User: The target is a WYL domain-containing protein from Oceanobacillus, possibly just one domain of it, and the binder is a nanobody.

Target: MYPLLLHSVQQKEKVIMVYIDQQDIITQRTVQVVTIKSDSILAFCYFRKEIRLFHLDQILSVGKSSGRVRYGA

Starting nanobody: QVQLQESGGGLVQAGDSLRLSCAASGRTSSIKEMGWFRQAPGKEREFVAASGYRTYYADSVKGRFTISRNNAKNTVYLQMNSLKPEDTAVYYCVASRFYSDPGDFDEGTADYWGQGTQVTVSS

Folding the sequences together gives this model.
């Protein structure tokens, strides 16, 4: 996942991030990674229009947003 | 693989009600969240409603639309009351393998899409 996080920073590209919170609830969101720190990242959340901190050890997966659209056929 | 099939669209008059249904088939046990997007002619797709960990509505439909879900049938419903001409659009059923972050269900987080059902509201 680190290469995709780094790519998001360098190319200002969207990623879809799956994250587990302190209550073990797994959620996803579309973000652009702003800064990678030693144990966390700062990422811009497109829908919320705000920068949020995410702990690296709680990020379950990162994927490309452009490959996620599915049609019923 | 999950397949989504919408039904219930049609032509109605302003002020009428309409109920959309969407049935999921295939690997439905992986589905955490289902919802609806819509696209009016010449506009971008916009979020309407989602049902998963919580229920969310776009501001434009709050109080008029109600989303509900029957997990045993893997089916989501959209009850649309007090319809307006502005609600005219193709309505798409969507599903995701993950719950969305609160208020952050967007087009990129939906894993599966239906073909759409037309809703036309005449004045």
């Amino acid at each position: 996942m680190y290469p995709l996080l780094l790519h998001s920073v360098q190319q200002k590209e969207k990623v879809i991030m799956v994250y587990i919170d302190q209550q073990d609830i797994i959620t996803q969101r579309t973000v652009q990674v702003v800064t990678i720190k030693s144990d966390s990242i700062l990422a811009f959340c497109y829908f919320r229009k705000e920068i949020r901190l995410f702990h690296l050890d709680q990020i379950l997966s990162v994927g490309k947003s452009s490959g996620r659209v599915r049609y019923g056929a | 693989q999950v397949q989504l099939q919408e039904s219930g669209g049609g032509l109605v008059q302003a002020g009428d009600s309409l109920r959309l249904s969407c049935a999921a088939s295939g690997r439905t046990s992986s589905i955490k969240e289902m919802g609806w997007f819509r696209q009016a002619p010449g506009k971008e797709r916009e979020f309407v409603a989602a049902s998963g960990y919580r229920t969310y509505y776009a501001d434009s439909v709050k109080g008029r639309f109600t989303i509900s879900r029957n997990n045993a049938k893997n089916t989501v419903y959209l009850q649309m009351n007090s319809l307006k001409p502005e609600d005219t659009a193709v309505y798409y059923c969507v599903a995701s393998r993950f719950y969305s972050d609160p208020g952050d269900f967007d087009e990129g987080t939906a894993d599966y899409w239906g073909q759409g059902t037309q809703v036309t509201v005449s004045s």

What is the site like?

Reply: It spans target strands carrying Ile16, Val18, Ile25 through Thr30 and Arg52, and loops carrying Lys14, Phe47, Arg48, Ser65 and Ser66. All structures and binding effects here are computed predictions, not laboratory measurements. Numbering is sequential along each chain, without an antibody scheme. Mutated residues are always the nanobody's, and their contact partners the target's. Each candidate is built on and compared with the parent sequence, the best so far.

User: What do p.Gly108Asp and p.Thr109Ala do in CDR3?

Reply: The starting nanobody has no reliable placement, so neither old residue has assignable contacts. The pair brings a large predicted gain and is kept. Asp108 hydrogen-bonds to Ser65, and Ala109 rests against Ile16. A polar anchor beside a hydrophobic contact may settle the loop, though their contributions cannot be separated.

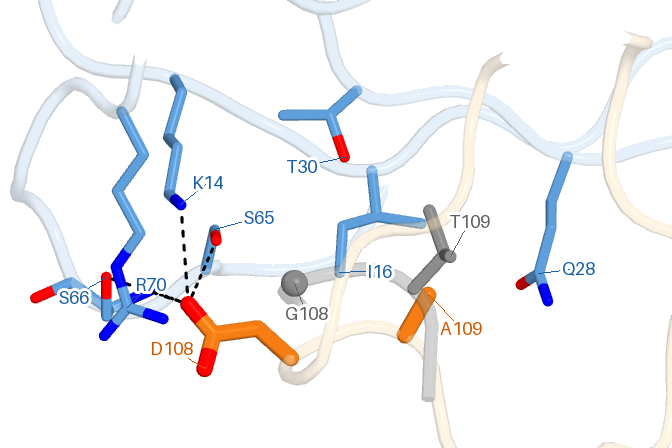
Mutations p.Gly108Asp and p.Thr109Ala near Ile16 and Ser65, with old side chains gray, new ones orange and target residues blue. Dashes in these pictures mark polar contacts in a single prediction; the text goes by what most predictions agree on, which may be fewer bonds.

User: What about p.Phe98Leu with p.Asp101Glu?

Reply: Phe98 lies against Val18, Ile26 and Gln28. Asp101 pairs its backbone with Gln28 and forms salt bridges with Arg29, Arg48 and Arg52. Predicted affinity decreases sharply, so the parent sequence stays. No dependable complex emerges, perhaps because reshaping two anchors at once is too much for this loop.

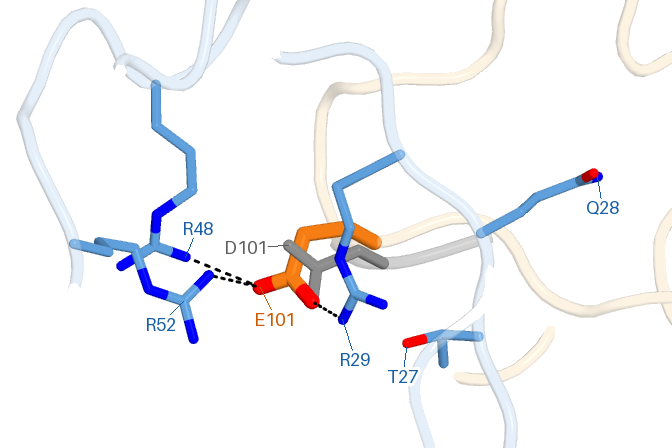
Mutation p.Asp101Glu near target Arg29, Arg48 and Arg52.

User: And p.Phe98Leu with p.Phe105Arg, p.Ala109Leu and p.Ala110Val?

Reply: Phe98 has those same partners, Phe105 grazes Phe47, Ala109 meets Ile16, and Ala110 has no lasting contact. This candidate ranks better and becomes the parent sequence. Leu109 reaches Ile16, Gln28, Arg29 and Thr30, and its backbone hydrogen-bonds to Gln28. Leu98 gives up Ile26, while Arg105 and Val110 add no contacts. Nanobody Asp104 gains a hydrogen bond to Thr30, and nanobody Ser96 loses one to Gln28. Broader packing by Leu109 is a plausible but unisolated cause.

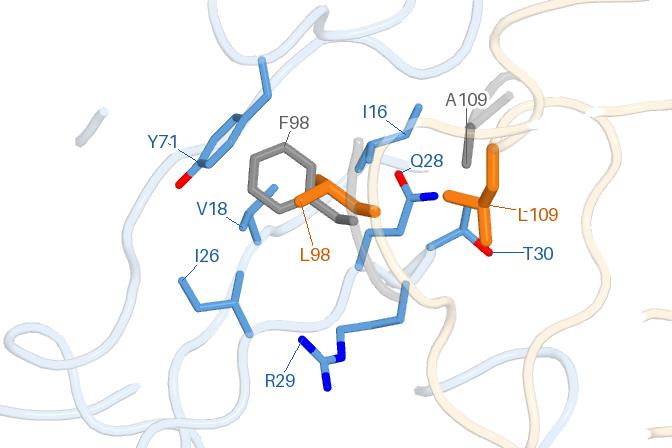
Mutations p.Phe98Leu and p.Ala109Leu near target Ile16, Val18 and Gln28.

User: How do p.Tyr53Leu and p.Asp104Glu fare?

Reply: Tyr53, in CDR2, has no stable partner, while Asp104 touches Arg29 and Phe47 and hydrogen-bonds to Thr30. The pair is expected to enhance affinity and carries forward. Leu53 brushes Ile25 and Thr27. Glu104 retains only Arg29 and the bond to Thr30's backbone, while the backbone of nanobody Pro102 gains a hydrogen bond to Arg48. The loop may sit more comfortably, but the contacts give no clear explanation.

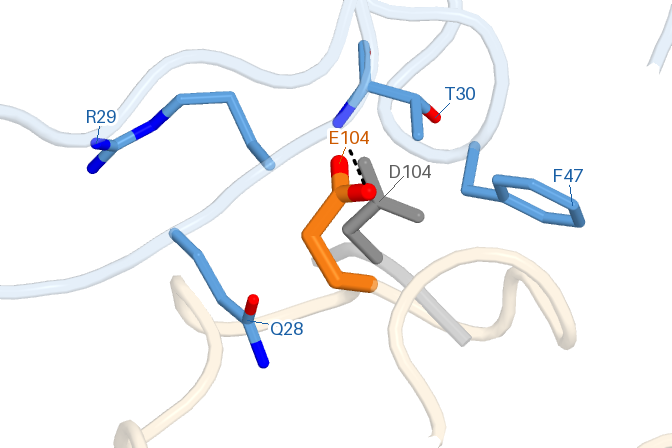
Mutation p.Asp104Glu near target Arg29, Thr30 and Phe47.

User: What happens with p.Ser96Gly and p.Leu98Val?

Reply: Ser96 skims Gln28, and Leu98 contacts Val18 and Gln28, with a backbone hydrogen bond to the latter. Computed binding goes down steeply, and the pair is dropped. The nanobody cannot be placed reliably. Glycine may loosen the loop, and the shorter valine may not reach Val18.

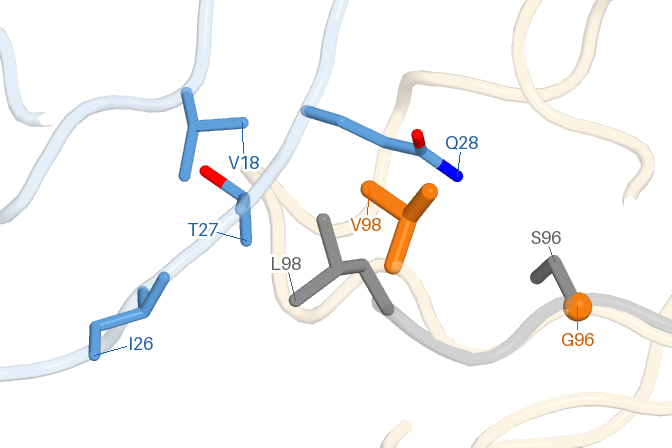
Mutations p.Ser96Gly and p.Leu98Val, overlaid on the parent pose near target Val18 and Gln28.

User: And p.Ser100Thr with p.Leu109Phe?

Reply: Ser100 lightly touches Thr27 and Gln28, while Leu109 covers Ile16 and Gln28 through Thr30. This candidate ranks far worse and is set aside. Thr100 stays marginal, and Phe109 loses Thr30 and the backbone bond to Gln28. Nanobody Ser96 regains its Gln28 bond, but Leu98 loses its own, and nanobody Asp106 loses its Lys14 salt bridge and Thr30 packing. The bulky ring probably displaces the loop.

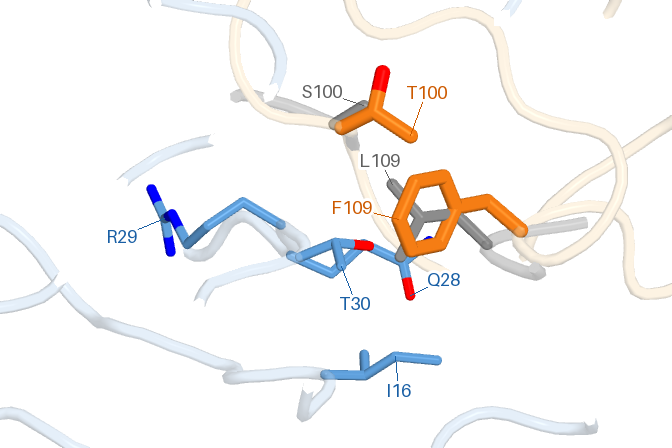
Mutations p.Ser100Thr and p.Leu109Phe near target Ile16, Gln28 and Thr30.

User: What of p.Asp101Gln, p.Pro102Glu, p.Asp106Val and p.Leu109Gln together?

Reply: Asp101 engages the target's arginine cluster, Pro102 bonds to Arg48, Asp106 holds Lys14, Thr30 and Phe47, and Leu109 lies across the strands. The result is a large predicted loss, so none is kept. There is no trustworthy pose. Removing two acids that face basic residues, while making a packing residue polar, could explain it.

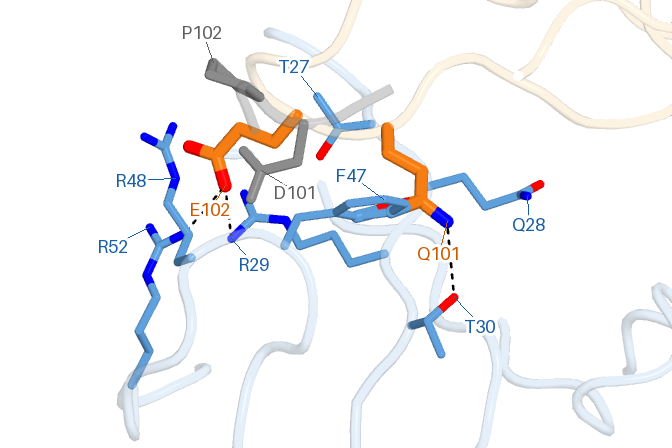
Mutations p.Asp101Gln and p.Pro102Glu near target Arg29, Arg48 and Arg52.

User: How about p.Ser96Leu, p.Leu98Ile, p.Glu104Val and p.Asp108Ala?

Reply: Ser96 grazes Gln28, Leu98 meets Val18 and Gln28, and Glu104 contacts Arg29 and Thr30. Asp108 forms a salt bridge with Lys14 and hydrogen bonds with Ser65, Ser66 and Gly67. The set is expected to reduce affinity greatly and is discarded. Placement becomes uncertain. Alanine cannot reproduce the polar network of Asp108, which is one likely contributor.

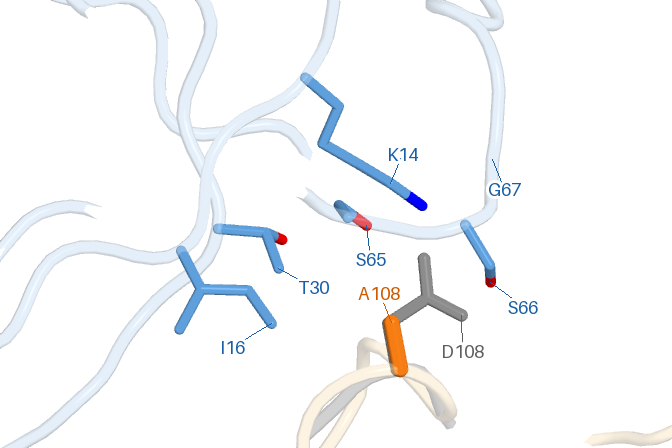
Mutation p.Asp108Ala, overlaid on the parent pose near target Lys14, Ser65 and Ser66.

User: What do p.Leu98Ser and p.Leu109Tyr give?

Reply: Both leucines touch Gln28, with Leu98 also on Val18 and Leu109 on Ile16. Predicted affinity decreases greatly, so both leucines stay. No convincing complex forms. Serine probably sacrifices hydrophobic contact, and tyrosine may be too bulky, as phenylalanine seems to be.

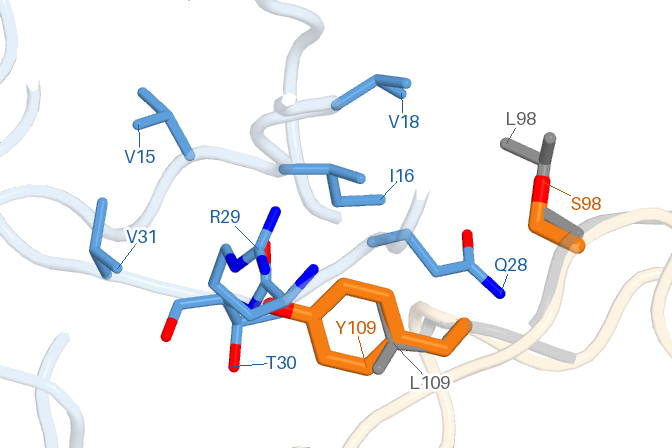
Mutations p.Leu98Ser and p.Leu109Tyr, overlaid on the parent pose near target Ile16 and Val18.

User: And p.Ser100Asn with p.Asp101Glu?

Reply: Ser100 only brushes Thr27 and Gln28, while Asp101 bridges to Arg29, Arg48 and Arg52. Computed binding goes up, making this the parent sequence. Asn100 hydrogen-bonds to Gln28, and Glu101 preserves the salt bridges and backbone pairing. The new amide bond may outweigh the loss of Leu98's bond to Gln28, Glu104's bond to Thr30 and Asp106's contact with Phe47. Leu98 and Glu101, unfavorable as a pair earlier, now coexist, so their effect seems to depend on the surrounding sequence.

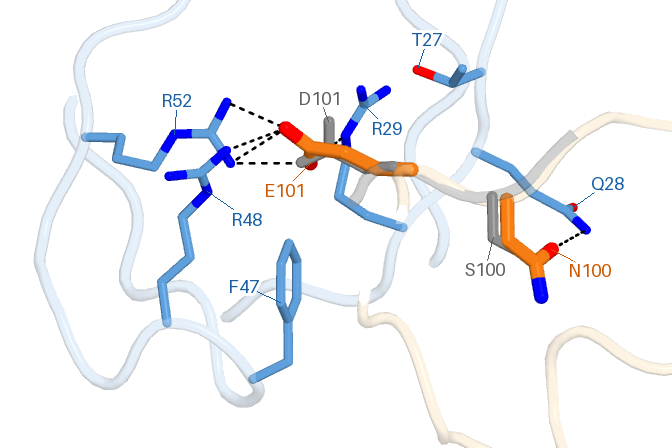
Mutations p.Ser100Asn and p.Asp101Glu near target Gln28, Arg29, Arg48 and Arg52.

User: What follows from p.Glu104Ile and p.Leu109Gly?

Reply: Glu104 leans on Arg29, and Leu109 spans Ile16 and Gln28 through Thr30. This candidate ranks far worse and is dropped. It has no reliable pose, plausibly because glycine removes the packing side chain and adds flexibility.

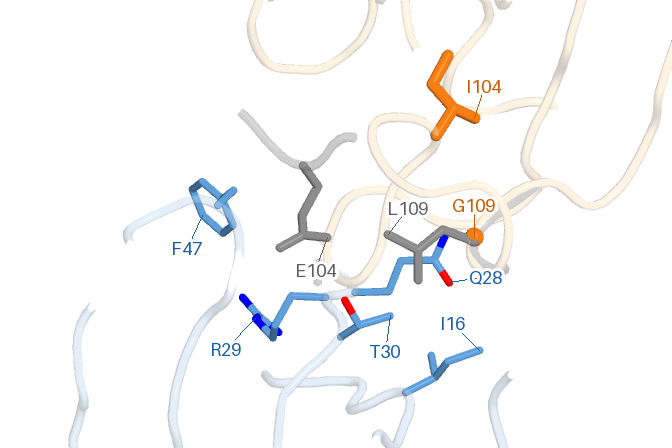
Mutations p.Glu104Ile and p.Leu109Gly, overlaid on the parent pose near target Ile16 and Arg29.

User: What if p.Leu109Gly comes with p.Gly103Phe?

Reply: Leu109 has the same partners, and Gly103 just reaches Phe47. A large predicted loss leaves the parent sequence unchanged. Placement is again unresolved. The shared glycine points toward the missing leucine, although neither candidate isolates it.

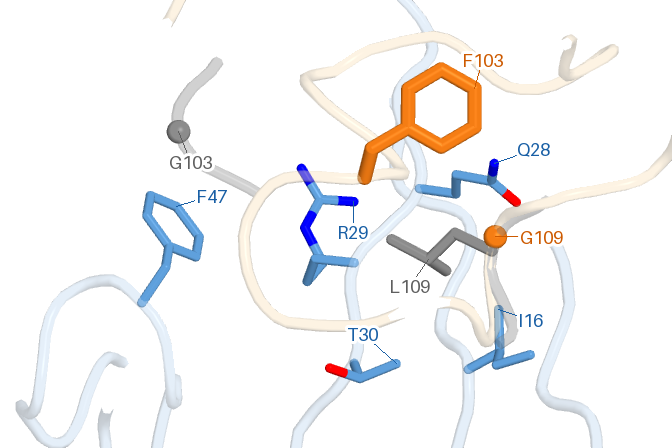
Mutations p.Gly103Phe and p.Leu109Gly, overlaid on the parent pose near target Ile16 and Phe47.

User: How do p.Asp108Thr and p.Leu109Tyr fare?

Reply: Asp108 holds Lys14, Ser65 and Ser66, beside Leu109 on the strands. Computed binding goes down sharply, and neither is adopted. No dependable contacts can be assigned. Threonine cannot form a salt bridge, and the aromatic ring may crowd the strand surface.

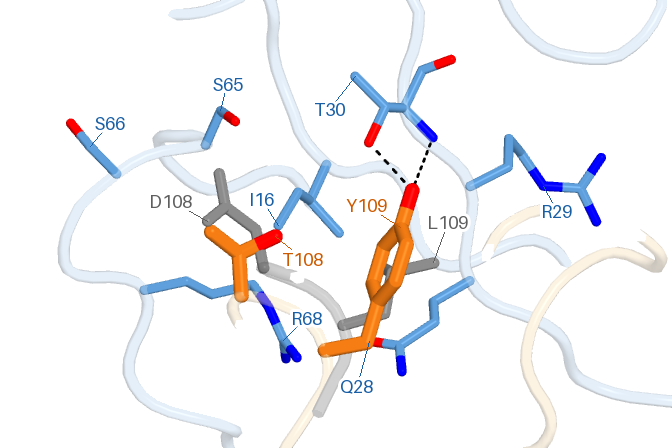
Mutations p.Asp108Thr and p.Leu109Tyr near target Ile16, Ser65 and Ser66.

User: And p.Gly103Thr with p.Arg105Val?

Reply: Gly103 grazes Phe47, and Arg105 now has no persistent partner. The pair is expected to reduce affinity greatly and is left behind. Both new residues skim Phe47, and Thr103 also skims Arg48. These contacts do not explain the result, though the loop may need glycine's backbone freedom.

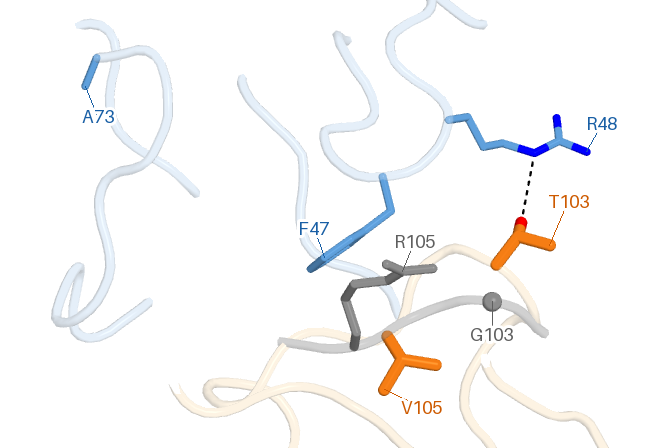
Mutations p.Gly103Thr and p.Arg105Val near target Phe47 and Arg48.

User: What about p.Asn100Pro and p.Asp106Lys?

Reply: Asn100 hydrogen-bonds to Gln28, while Asp106 pairs with Lys14 and bonds to Thr30. Predicted affinity decreases steeply, so the parent sequence stands. The nanobody finds no convincing position. Lysine probably repels Lys14, and proline may distort the backbone running alongside Gln28.

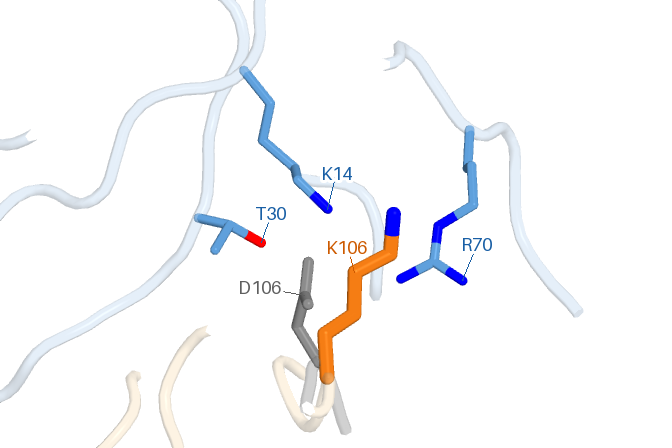
Mutation p.Asp106Lys, overlaid on the parent pose near target Lys14, Thr30 and Arg70.

User: What do p.Asn100Ser and p.Arg105Met do?

Reply: Asn100 has its Gln28 bond, and Arg105 lacks a steady partner. This candidate ranks far worse and is not kept. Ser100 loses that bond, and Met105 gains nothing. Nanobody Glu104 leaves Arg29, while Leu98 recovers its Gln28 bond and Asp106 its Phe47 contact. The lost amide may matter, but earlier parent sequences carry serine here, so the size of the drop is poorly explained.

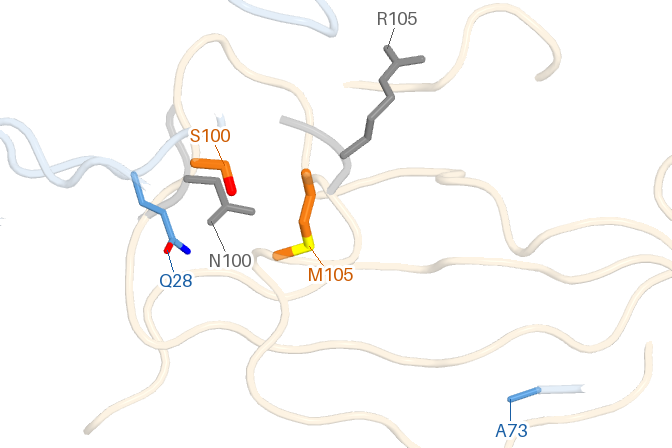
Mutations p.Asn100Ser and p.Arg105Met near target Gln28 and Ala73.

User: And p.Glu101Val with p.Leu109Thr?

Reply: Glu101 bridges to the arginine cluster, and Leu109 covers Ile16 and Gln28 through Thr30. The outcome is a large predicted loss, and both are discarded. Their backbone bonds to Gln28 survive, but Val101 has no salt bridges and Thr109 touches only Gln28. Nanobody Leu53 also loses Ile25, and Asp108 its bond to Ser65. Backbone pairing apparently cannot make up for lost charge and packing.

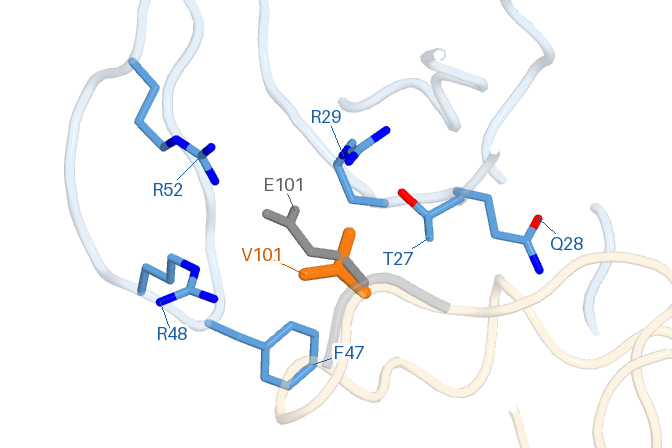
Mutation p.Glu101Val near target Arg29, Arg48 and Arg52.

User: Which design ranks best overall?

Reply: It combines p.Tyr53Leu, p.Phe98Leu, p.Ser100Asn, p.Asp101Glu, p.Asp104Glu, p.Phe105Arg, p.Gly108Asp, p.Thr109Leu and p.Ala110Val. It ranks far better than the start and has a confidently predicted interface.

Final nanobody: QVQLQESGGGLVQAGDSLRLSCAASGRTSSIKEMGWFRQAPGKEREFVAASGLRTYYADSVKGRFTISRNNAKNTVYLQMNSLKPEDTAVYYCVASRLYNEPGERDEDLVDYWGQGTQVTVSS

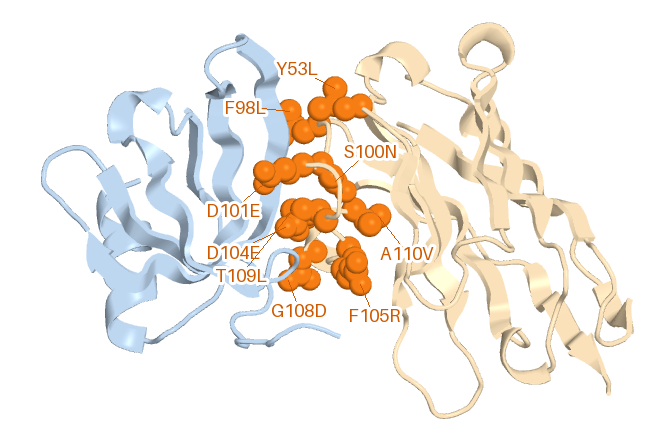
The whole complex, with the target pale blue, the nanobody pale orange and side chains that differ from the start as orange spheres.

User: What does this target want from a binder?

Reply: The predictions favor an acidic CDR3 lying along the target's strand, with the backbones of nanobody Tyr99, Glu101 and Leu109 hydrogen-bonded to target Gln28, and Asn100 adding its own bond. They favor an acid at 101 facing target Arg29, Arg48 and Arg52, and aspartates at 106 and 108 sharing target Lys14 while bonding to Thr30 and the Ser65 loop, respectively. Leucines supply the packing: 109 on target Ile16 and Gln28 through Thr30, 98 on Val18, and 53 on Ile25. Nanobody Glu104 rests against target Arg29.

The predictions disfavor candidates that neutralize or reverse those acids, put aromatic, polar or glycine residues at 109, or put serine, valine or isoleucine at 98. Changing nanobody Gly103 or Arg105 also looks risky despite their sparse contacts. Because every candidate combines mutations, these preferences at single positions remain inferences.